Refining a minibinder against a DUF4440 domain-containing protein

The target was a DUF4440 domain-containing protein from Pseudomonadota. Its binding site spanned strands, helices and loops, mixing hydrophobic side chains with polar ones, including several histidines.

Target sequence: MNALTEVQVLDAEERLRLAMMGSDVAALNVLLADDLLFTNHLGHLLSKHADLAAHEQRLLAITDLRASERHVRINGNVAVVSVRMQLTGTYHDVETHGDFRFTRVWAQDAAGALQVIAVHSGVVA

The starting binder had 65 residues in three helices and a short tail: MTDKEKQVEVLKELIPEYRKKAEEGDEAAREILAVMEDALEHIEVLSPEDQRIYELAILALGGGQ

Here is the predicted structure of the unmutated complex.
């Protein structure tokens, strides 16, 4: 298995960003590990399935999602990303905006494909 | 109608639907319901300053961002 590169991580991050903006459940299903640990900014622990359901059921529709202040640290087959994400979207017809910092952990599987295994989000006040 | 009032109205509309799904065994709905109930509980009683954090709660359900 070849070493994980920053280019691979940045490509995966961009694919995730686009999948979220498009509510692309098929792409999200590939990019997210089945045992994902997602902690939201209120401290709720959410599964991959709850995340996919929110997109699939149109609870969340993201119309703009901008990444900035991104930091990548790689150790073997694991990458830790810290990124600021500013979003505009709707939640069941209510337009709103968010400014979050996400810490994401990506891990390569045996085939070399990257998946998110953990996410923690916080509000940028 | 204010943004707070719109968010409360949405939560009150959706909570019964998600409660029914959760009672029927939909585990994803159970997780989503927990976030909705927490948001409704706090957004109605908090100061305007604290309410803004909970107004964002609904947005953070989606995308293992």
């Amino acid at each position: 298995m070849n070493a994980l590169t920053e280019v691979q991580v940045l490509d995966a991050e961009e694919r995730l960003r686009l999948a979220m903006m498009g509510s692309d459940v098929a792409a999200l299903n590939v990019l997210l590990a089945d045992d994902l640990l997602f902690t939201n900014h209120l401290g709720h622990l959410l599964s991959k399935h709850a995340d996919l359901a929110a997109h699939e059921q149109r609870l969340l529709a993201i119309t703009d999602l901008r990444a900035s202040e991104r930091h990548v640290r790689i150790n073997g087959n694991v990458a830790v990303v810290s990124v600021r994400m500013q979003l505009t979207g709707t939640y069941h017809d209510v337009e709103t905006h968010g400014d979050f910092r996400f810490t994401r952990v990506w891990a390569q599987d045996a085939a070399g494909a990257l998946q998110v295994i953990a996410v923690h989000s916080g509000v940028v006040a | 109608m204010t943004d707070k009032e719109k968010q409360v109205e949405v939560l009150k509309e959706l909570i019964p639907e998600y409660r029914k799904k959760a009672e029927e065994g939909d585990e994803a709905a159970r997780e989503i319901l927990a976030v909705m109930e927490d948001a409704l509980e706090h957004i109605e009683v908090l100061s305007p300053e604290d309410q803004r954090i909970y107004e964002l709660a609904i947005l953070a359900l989606g995308g293992g961002q």

All structures were computed, and every effect on binding described here came from a calculation on the interface rather than from a measurement. Each trial made one or more replacements in the incumbent, meaning the best design so far, and was judged against it. Residues belong to the binder unless identified as the target's.

1. With p.Gln65Ile, predicted binding was improved. The glutamine at the tip of the tail had rested against target Met20. Isoleucine instead met target Leu32, Phe38, Asp51 and Val119, while keeping the backbone hydrogen bond to target Arg104. A branched hydrocarbon probably suited this mostly hydrophobic patch better than an amide did. The variant became the incumbent.

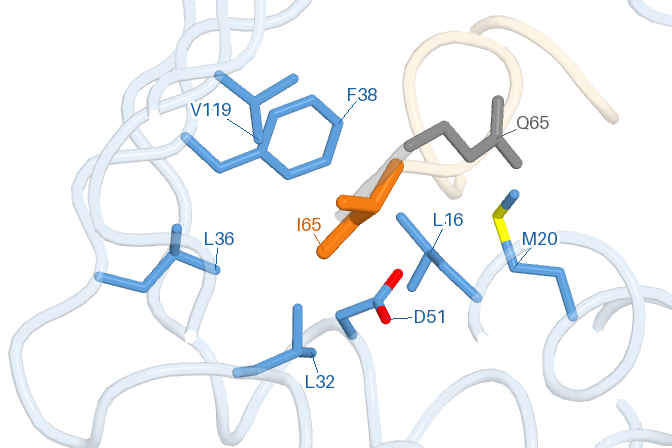
The p.Gln65Ile replacement, with the old side chain in gray, the new in orange, and target residues including Met20, Leu32, Phe38 and Val119 in blue. Only one of the repeated predictions is pictured each time, with dashes for its possible hydrogen bonds; the text goes by what most predictions agree on, which may be fewer bonds.

2. The combination p.Gln7Phe/p.Val10Lys/p.Gln51Lys gave a predicted gain. On helix 1, Gln7 had only grazed target Val94, whereas phenylalanine lay against both it and target Thr96. Lys10 kept valine's contacts with target Tyr91 and His92, and position 51 made no lasting contact in either form. The ring's broader packing may have helped, but the binder also shifted, and no single replacement could be credited. All three were carried forward.

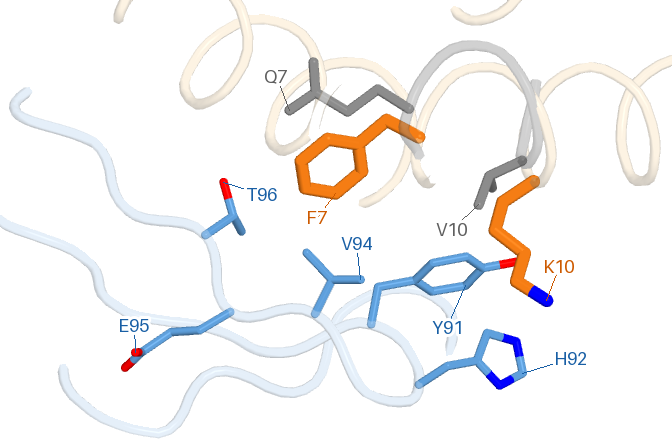
The p.Gln7Phe/p.Val10Lys replacements beside target Tyr91, His92, Val94 and Thr96.

3. For p.Val35Ala/p.Ala57Lys, the result was a large predicted loss. Val35 on helix 2 had packed against target His44 and Leu46, but alanine only brushed the histidine. Lys57 on helix 3 gained packing on target Val94 and Thr96 and a hydrogen bond to the backbone of target Glu95. These additions apparently could not make up for contacts lost at position 35 and elsewhere, and the incumbent stayed.

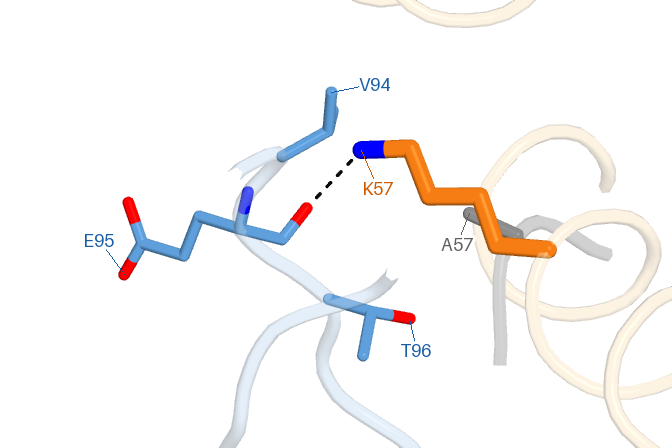
The p.Ala57Lys replacement with target Val94, Glu95 and Thr96.

4. After p.Leu14Phe/p.Glu31Leu/p.Leu61Gln, predicted binding was greatly reduced. In the incumbent, Leu14 touched target Leu59, Glu31 hydrogen-bonded to target Ser47, and Leu61 lay against target Leu59 and Tyr91. The variant, altered on all three helices, could not be placed reliably, so its contacts were unknown. A leucine side chain cannot make glutamate's hydrogen bonds, which offered one possible cause.

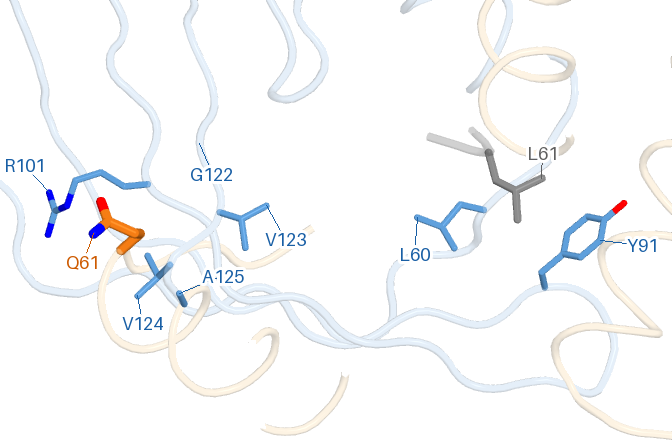
The p.Leu61Gln replacement, with the variant laid onto the earlier design's pose, shown with target Leu60, Tyr91 and Val123.

5. Introducing p.Ile32Glu/p.Leu59Tyr/p.Leu61Ile was expected to hurt binding badly. Glu32 gave up isoleucine's contact with target Ala54. Tyr59 stayed against target Asn40 and His41, traded target Leu42 for Phe100 and hydrogen-bonded to target Ser121, while Ile61 kept leucine's partners. Lost hydrophobic packing at position 32 may have mattered, as may the separation of neighboring Ile58 from target Leu60.

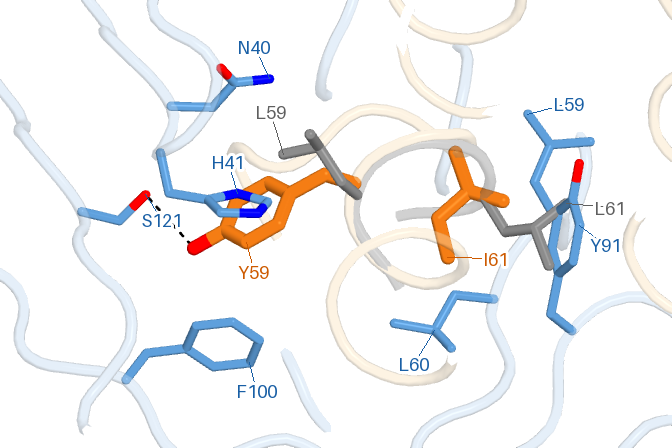
The p.Leu59Tyr/p.Leu61Ile replacements among target Asn40, His41, Tyr91, Phe100 and Ser121.

6. On its own, p.Glu31Asp reduced predicted binding. From helix 2, glutamate had hydrogen-bonded to both the side chain and the backbone of target Ser47. Aspartate lost both bonds and made only glancing contact there. Because it carries the same charge but is one methylene shorter, the comparison suggested that reach mattered and that negative charge alone was not enough.

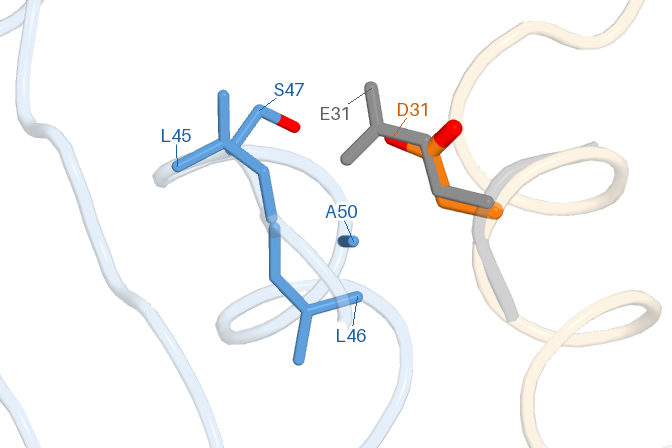
The p.Glu31Asp replacement facing target Leu46, Ser47 and Ala50.

7. The set p.Lys6Gly/p.Ile58Lys/p.Gly64Arg brought a large predicted loss. Ile58 on helix 3 had nestled among target Leu60, Leu87, Thr96, His97 and Phe100. Lysine merely skimmed target Val94, Glu95 and Thr96, and the binder moved. Gly6 lost contact with target Val94, while Arg64 reached target Leu87 and Phe100 and hydrogen-bonded to target His41. The cost of burying a charge probably kept Lys58 out of the largely hydrophobic pocket, though its share of the loss was not isolated.

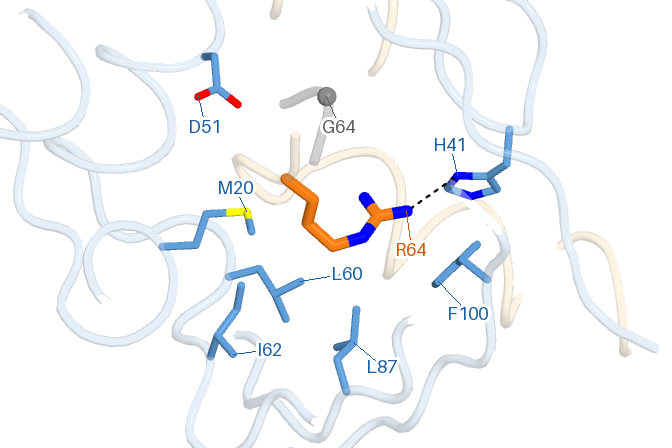
The p.Gly64Arg replacement, with the old binder laid onto the new pose, near target His41, Asp51, Leu87 and Phe100.

8. With p.Asp3Gln/p.Leu59Met, predicted binding was reduced. Gln3 formed a hydrogen bond to the backbone of target Glu95, where aspartate had lacked a stable partner. Met59 kept leucine's contacts with target His41 and Leu42 but not Asn40, and the tail lost its backbone bonds to target Asp51. Methionine may have fitted less well, although the contacts did not settle the cause.

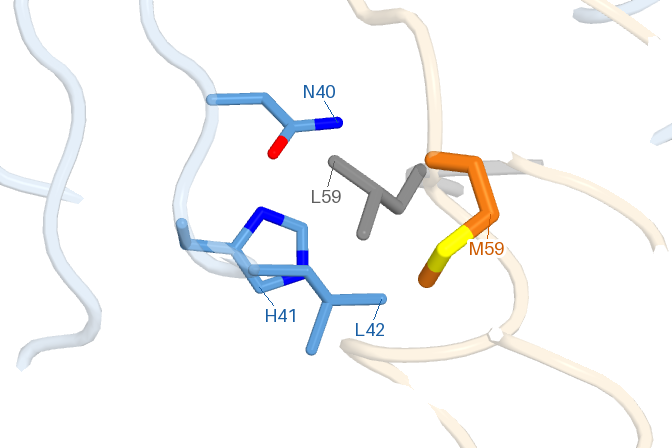
The p.Leu59Met replacement next to target Asn40, His41 and Leu42.

9. Pairing p.Phe7Tyr/p.Ile65His produced a predicted loss. Tyr7 preserved the ring's packing and added hydrogen bonds to target Thr96 and the backbone of target Glu95. Ile65, which in this incumbent lay on target Met20, gave way to a histidine that also touched target Leu28, Phe38 and Asp51. Meanwhile Tyr54, Ile58 and Leu61 each lost some packing. Polar groups must shed water to enter an interface, and the new bonds may not have repaid that cost.

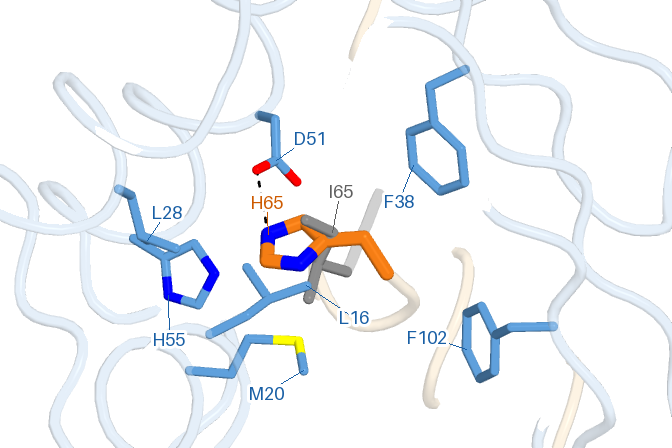
The p.Ile65His replacement among target Met20, Leu28, Phe38 and Asp51.

10. The replacements p.Lys10Tyr/p.Leu61Gln/p.Gly63Arg sharply reduced predicted binding. Tyr10 kept lysine's partners and bonded to the backbone of target Leu59. In the tail, where glycine had made little contact, Arg63 bonded to target Ser23, His55 and Leu60. The binder shifted, however, and Gln61 left target Leu59 and Tyr91 for target Asn40 and Leu46. Removing a hydrophobic anchor at position 61 was a plausible cause, consistent with trial 4.

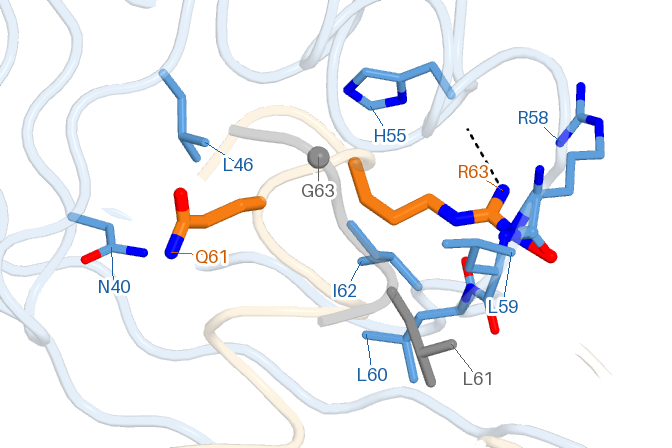
The p.Leu61Gln/p.Gly63Arg replacements, with the old binder laid onto the new pose, near target Asn40, Leu46, His55 and Leu60.

11. On helix 2, p.Ala28Gln/p.Ile32Phe was expected to hurt binding. Position 28 still lay against target His49 and Ala50, and position 32 against target Ala54, so the contacts did not explain the result. Both side chains grew without finding new partners, perhaps because there was little room against this target helix.

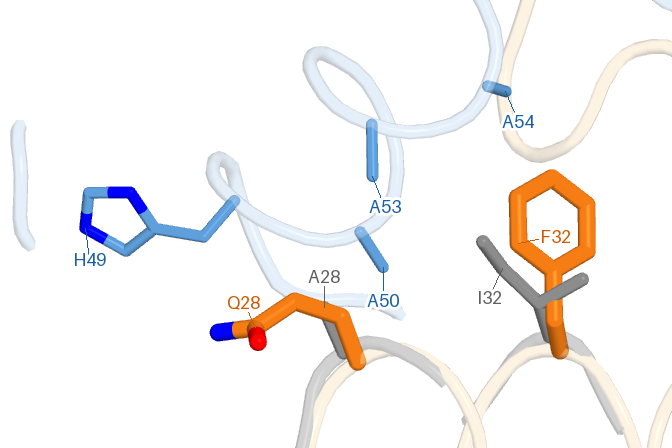
The p.Ala28Gln/p.Ile32Phe replacements opposite target His49, Ala50, Ala53 and Ala54.

12. Combining p.Glu31Asp/p.Ile58Lys led to a large predicted loss. Asp31 touched target Ala50 but lacked the bonds to target Ser47, and Lys58 again lay outside isoleucine's pocket as the binder shifted. The loss exceeded that from p.Glu31Asp alone in trial 6, which pointed to a separate penalty for lysine at position 58.

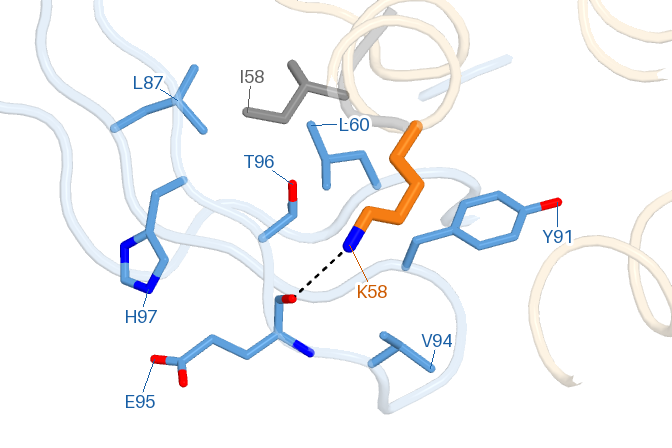
The p.Ile58Lys replacement with target Leu60, Leu87, Tyr91, Val94 and Thr96.

13. Under p.Lys6Ala/p.Ala57His, predicted binding was reduced. Ala6 still touched target Val94, and His57, like alanine before it, scarcely reached target Thr96. Farther away, Ile32 exchanged target Ala54 for target Leu59, and Tyr18 gained a hydrogen bond to target Gln57. These contacts offered no clear explanation.

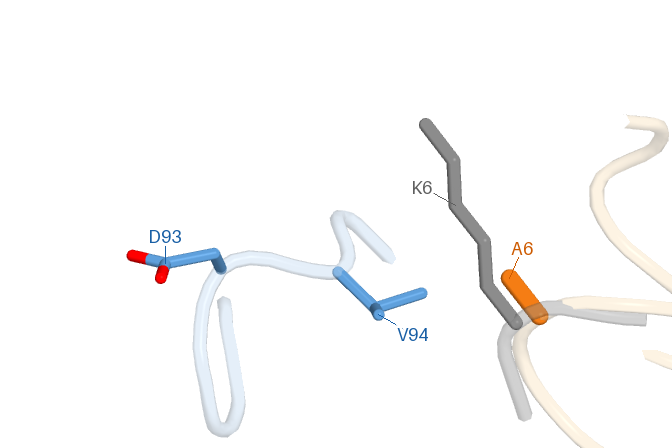
The p.Lys6Ala replacement beside target Asp93 and Val94.

14. With p.Val45Lys/p.Leu59Glu, predicted binding was improved. Position 45 had no lasting target contact before or after. On helix 3, Glu59 gave up leucine's contact with target Leu42, stayed against target Asn40 and His41, and added a hydrogen bond to that histidine. A carboxylate plausibly suited these polar neighbors better than leucine, methionine or tyrosine, although Lys45 could have contributed indirectly. Elsewhere, Lys21 gained a hydrogen bond to target Gln57. Both replacements entered the incumbent.

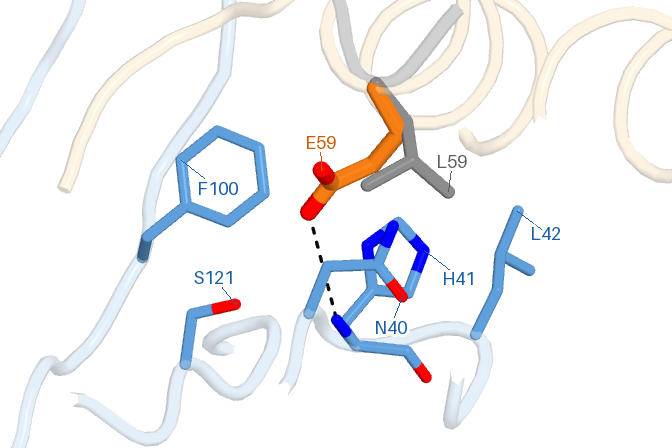
The p.Leu59Glu replacement near target Asn40, His41, Leu42 and Ser121.

15. The pair p.Ala28Arg/p.Ala39Met gave a large predicted loss. Arg28 added target Ala53 to alanine's contacts with target His49 and Ala50, while position 39 remained only marginally in touch with target Leu42. On helix 1, Lys10 lost the salt bridge it had made with target Asp93, and Phe7 and Leu14 lost some packing. Extra bulk on helix 2 may have disturbed how the neighboring helix sat.

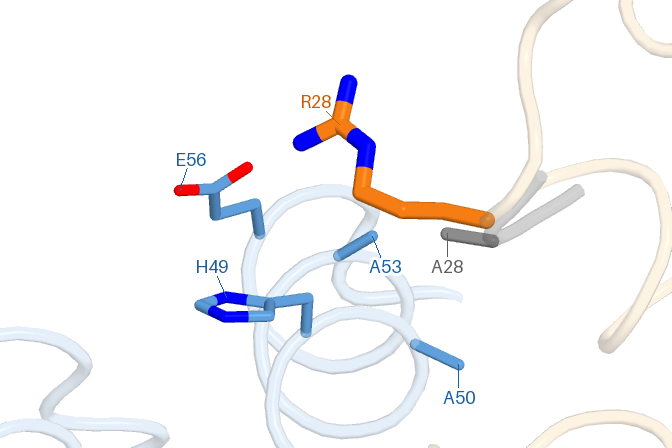
The p.Ala28Arg replacement facing target His49, Ala50, Ala53 and Glu56.

16. Making p.Lys10Arg/p.Ile32Leu/p.Ile58Met reduced predicted binding. Arg10 stayed on target Tyr91 but lost target Val94 and the salt bridge to target Asp93. Leu32 and Met58 kept their predecessors' contacts and added target Ala50 and Thr88, respectively. The missing salt bridge, or the exchange of isoleucines for more flexible side chains, might have outweighed that wider contact.

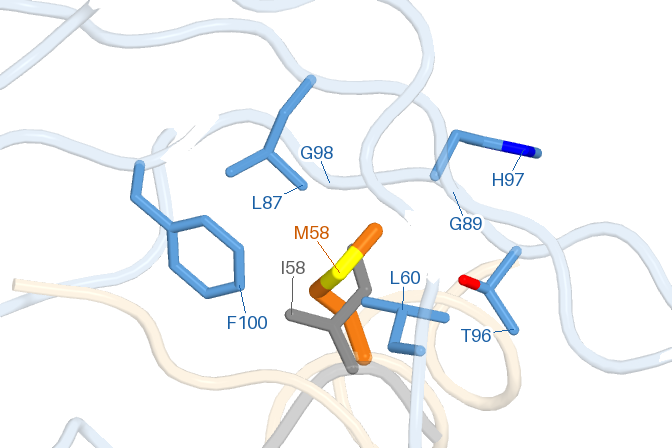
The p.Ile58Met replacement among target Leu60, Leu87, Thr96, His97 and Phe100.

17. For p.Ala28Glu/p.Glu31Arg, predicted binding was greatly reduced. No dependable arrangement of the complex emerged, so new contacts could not be read. The variant enlarged the alanine facing target His49 and Ala50 and removed the carboxylate that bonded to target Ser47. Either could have hurt, given the earlier trials at these positions.

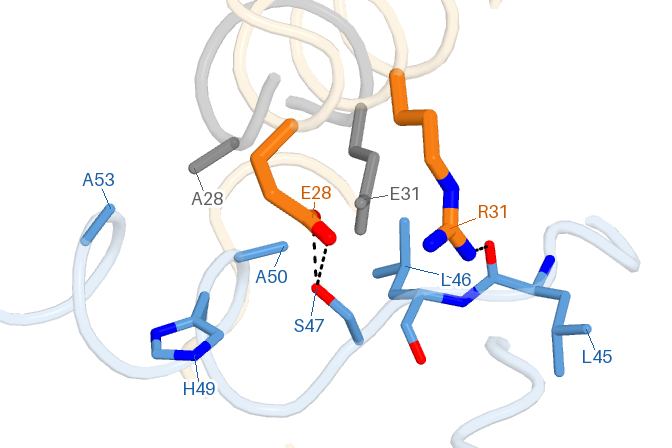
The p.Ala28Glu/p.Glu31Arg replacements with target Ser47, His49, Ala50 and Ala53.

The best design came from trial 14 and carried p.Gln7Phe/p.Val10Lys/p.Val45Lys/p.Gln51Lys/p.Leu59Glu/p.Gln65Ile. Its predicted binding was greatly improved over the start, and its interface was modelled with confidence.

Final sequence: MTDKEKFVEKLKELIPEYRKKAEEGDEAAREILAVMEDALEHIEKLSPEDKRIYELAIEALGGGI

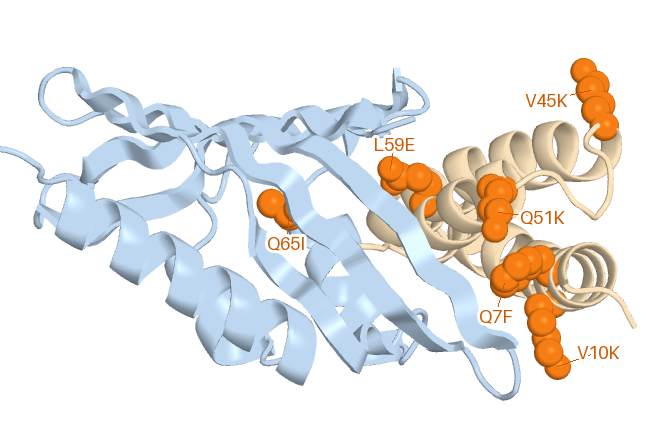
The whole final complex, with the target in pale blue, the binder in pale orange, and side chains that differ from the start as orange spheres.

For this target, the predictions favored hydrophobic anchors flanked by well-placed polar groups. On helix 3, that meant isoleucine at 58 in the pocket around target Leu87 and Phe100, leucine at 61 against target Tyr91, and glutamate at 59 beside target His41. The tail did best with isoleucine at 65, the only gain traced to a single replacement. On helix 1, the favored design placed phenylalanine at 7 over target Val94 and Thr96, and lysine at 10 near target Asp93. On helix 2, it kept a glutamate at 31 long enough to reach target Ser47, a small alanine at 28, and branched hydrophobic residues at 32 and 35.

The predictions disfavored shortening Glu31 or putting lysine at 58. On less direct evidence from combined replacements, they also argued against removing the carboxylate at 31, enlarging position 28 or making position 61 polar. Extra contacts and hydrogen bonds were a poor guide by themselves, since many variants gained them and still lost predicted binding.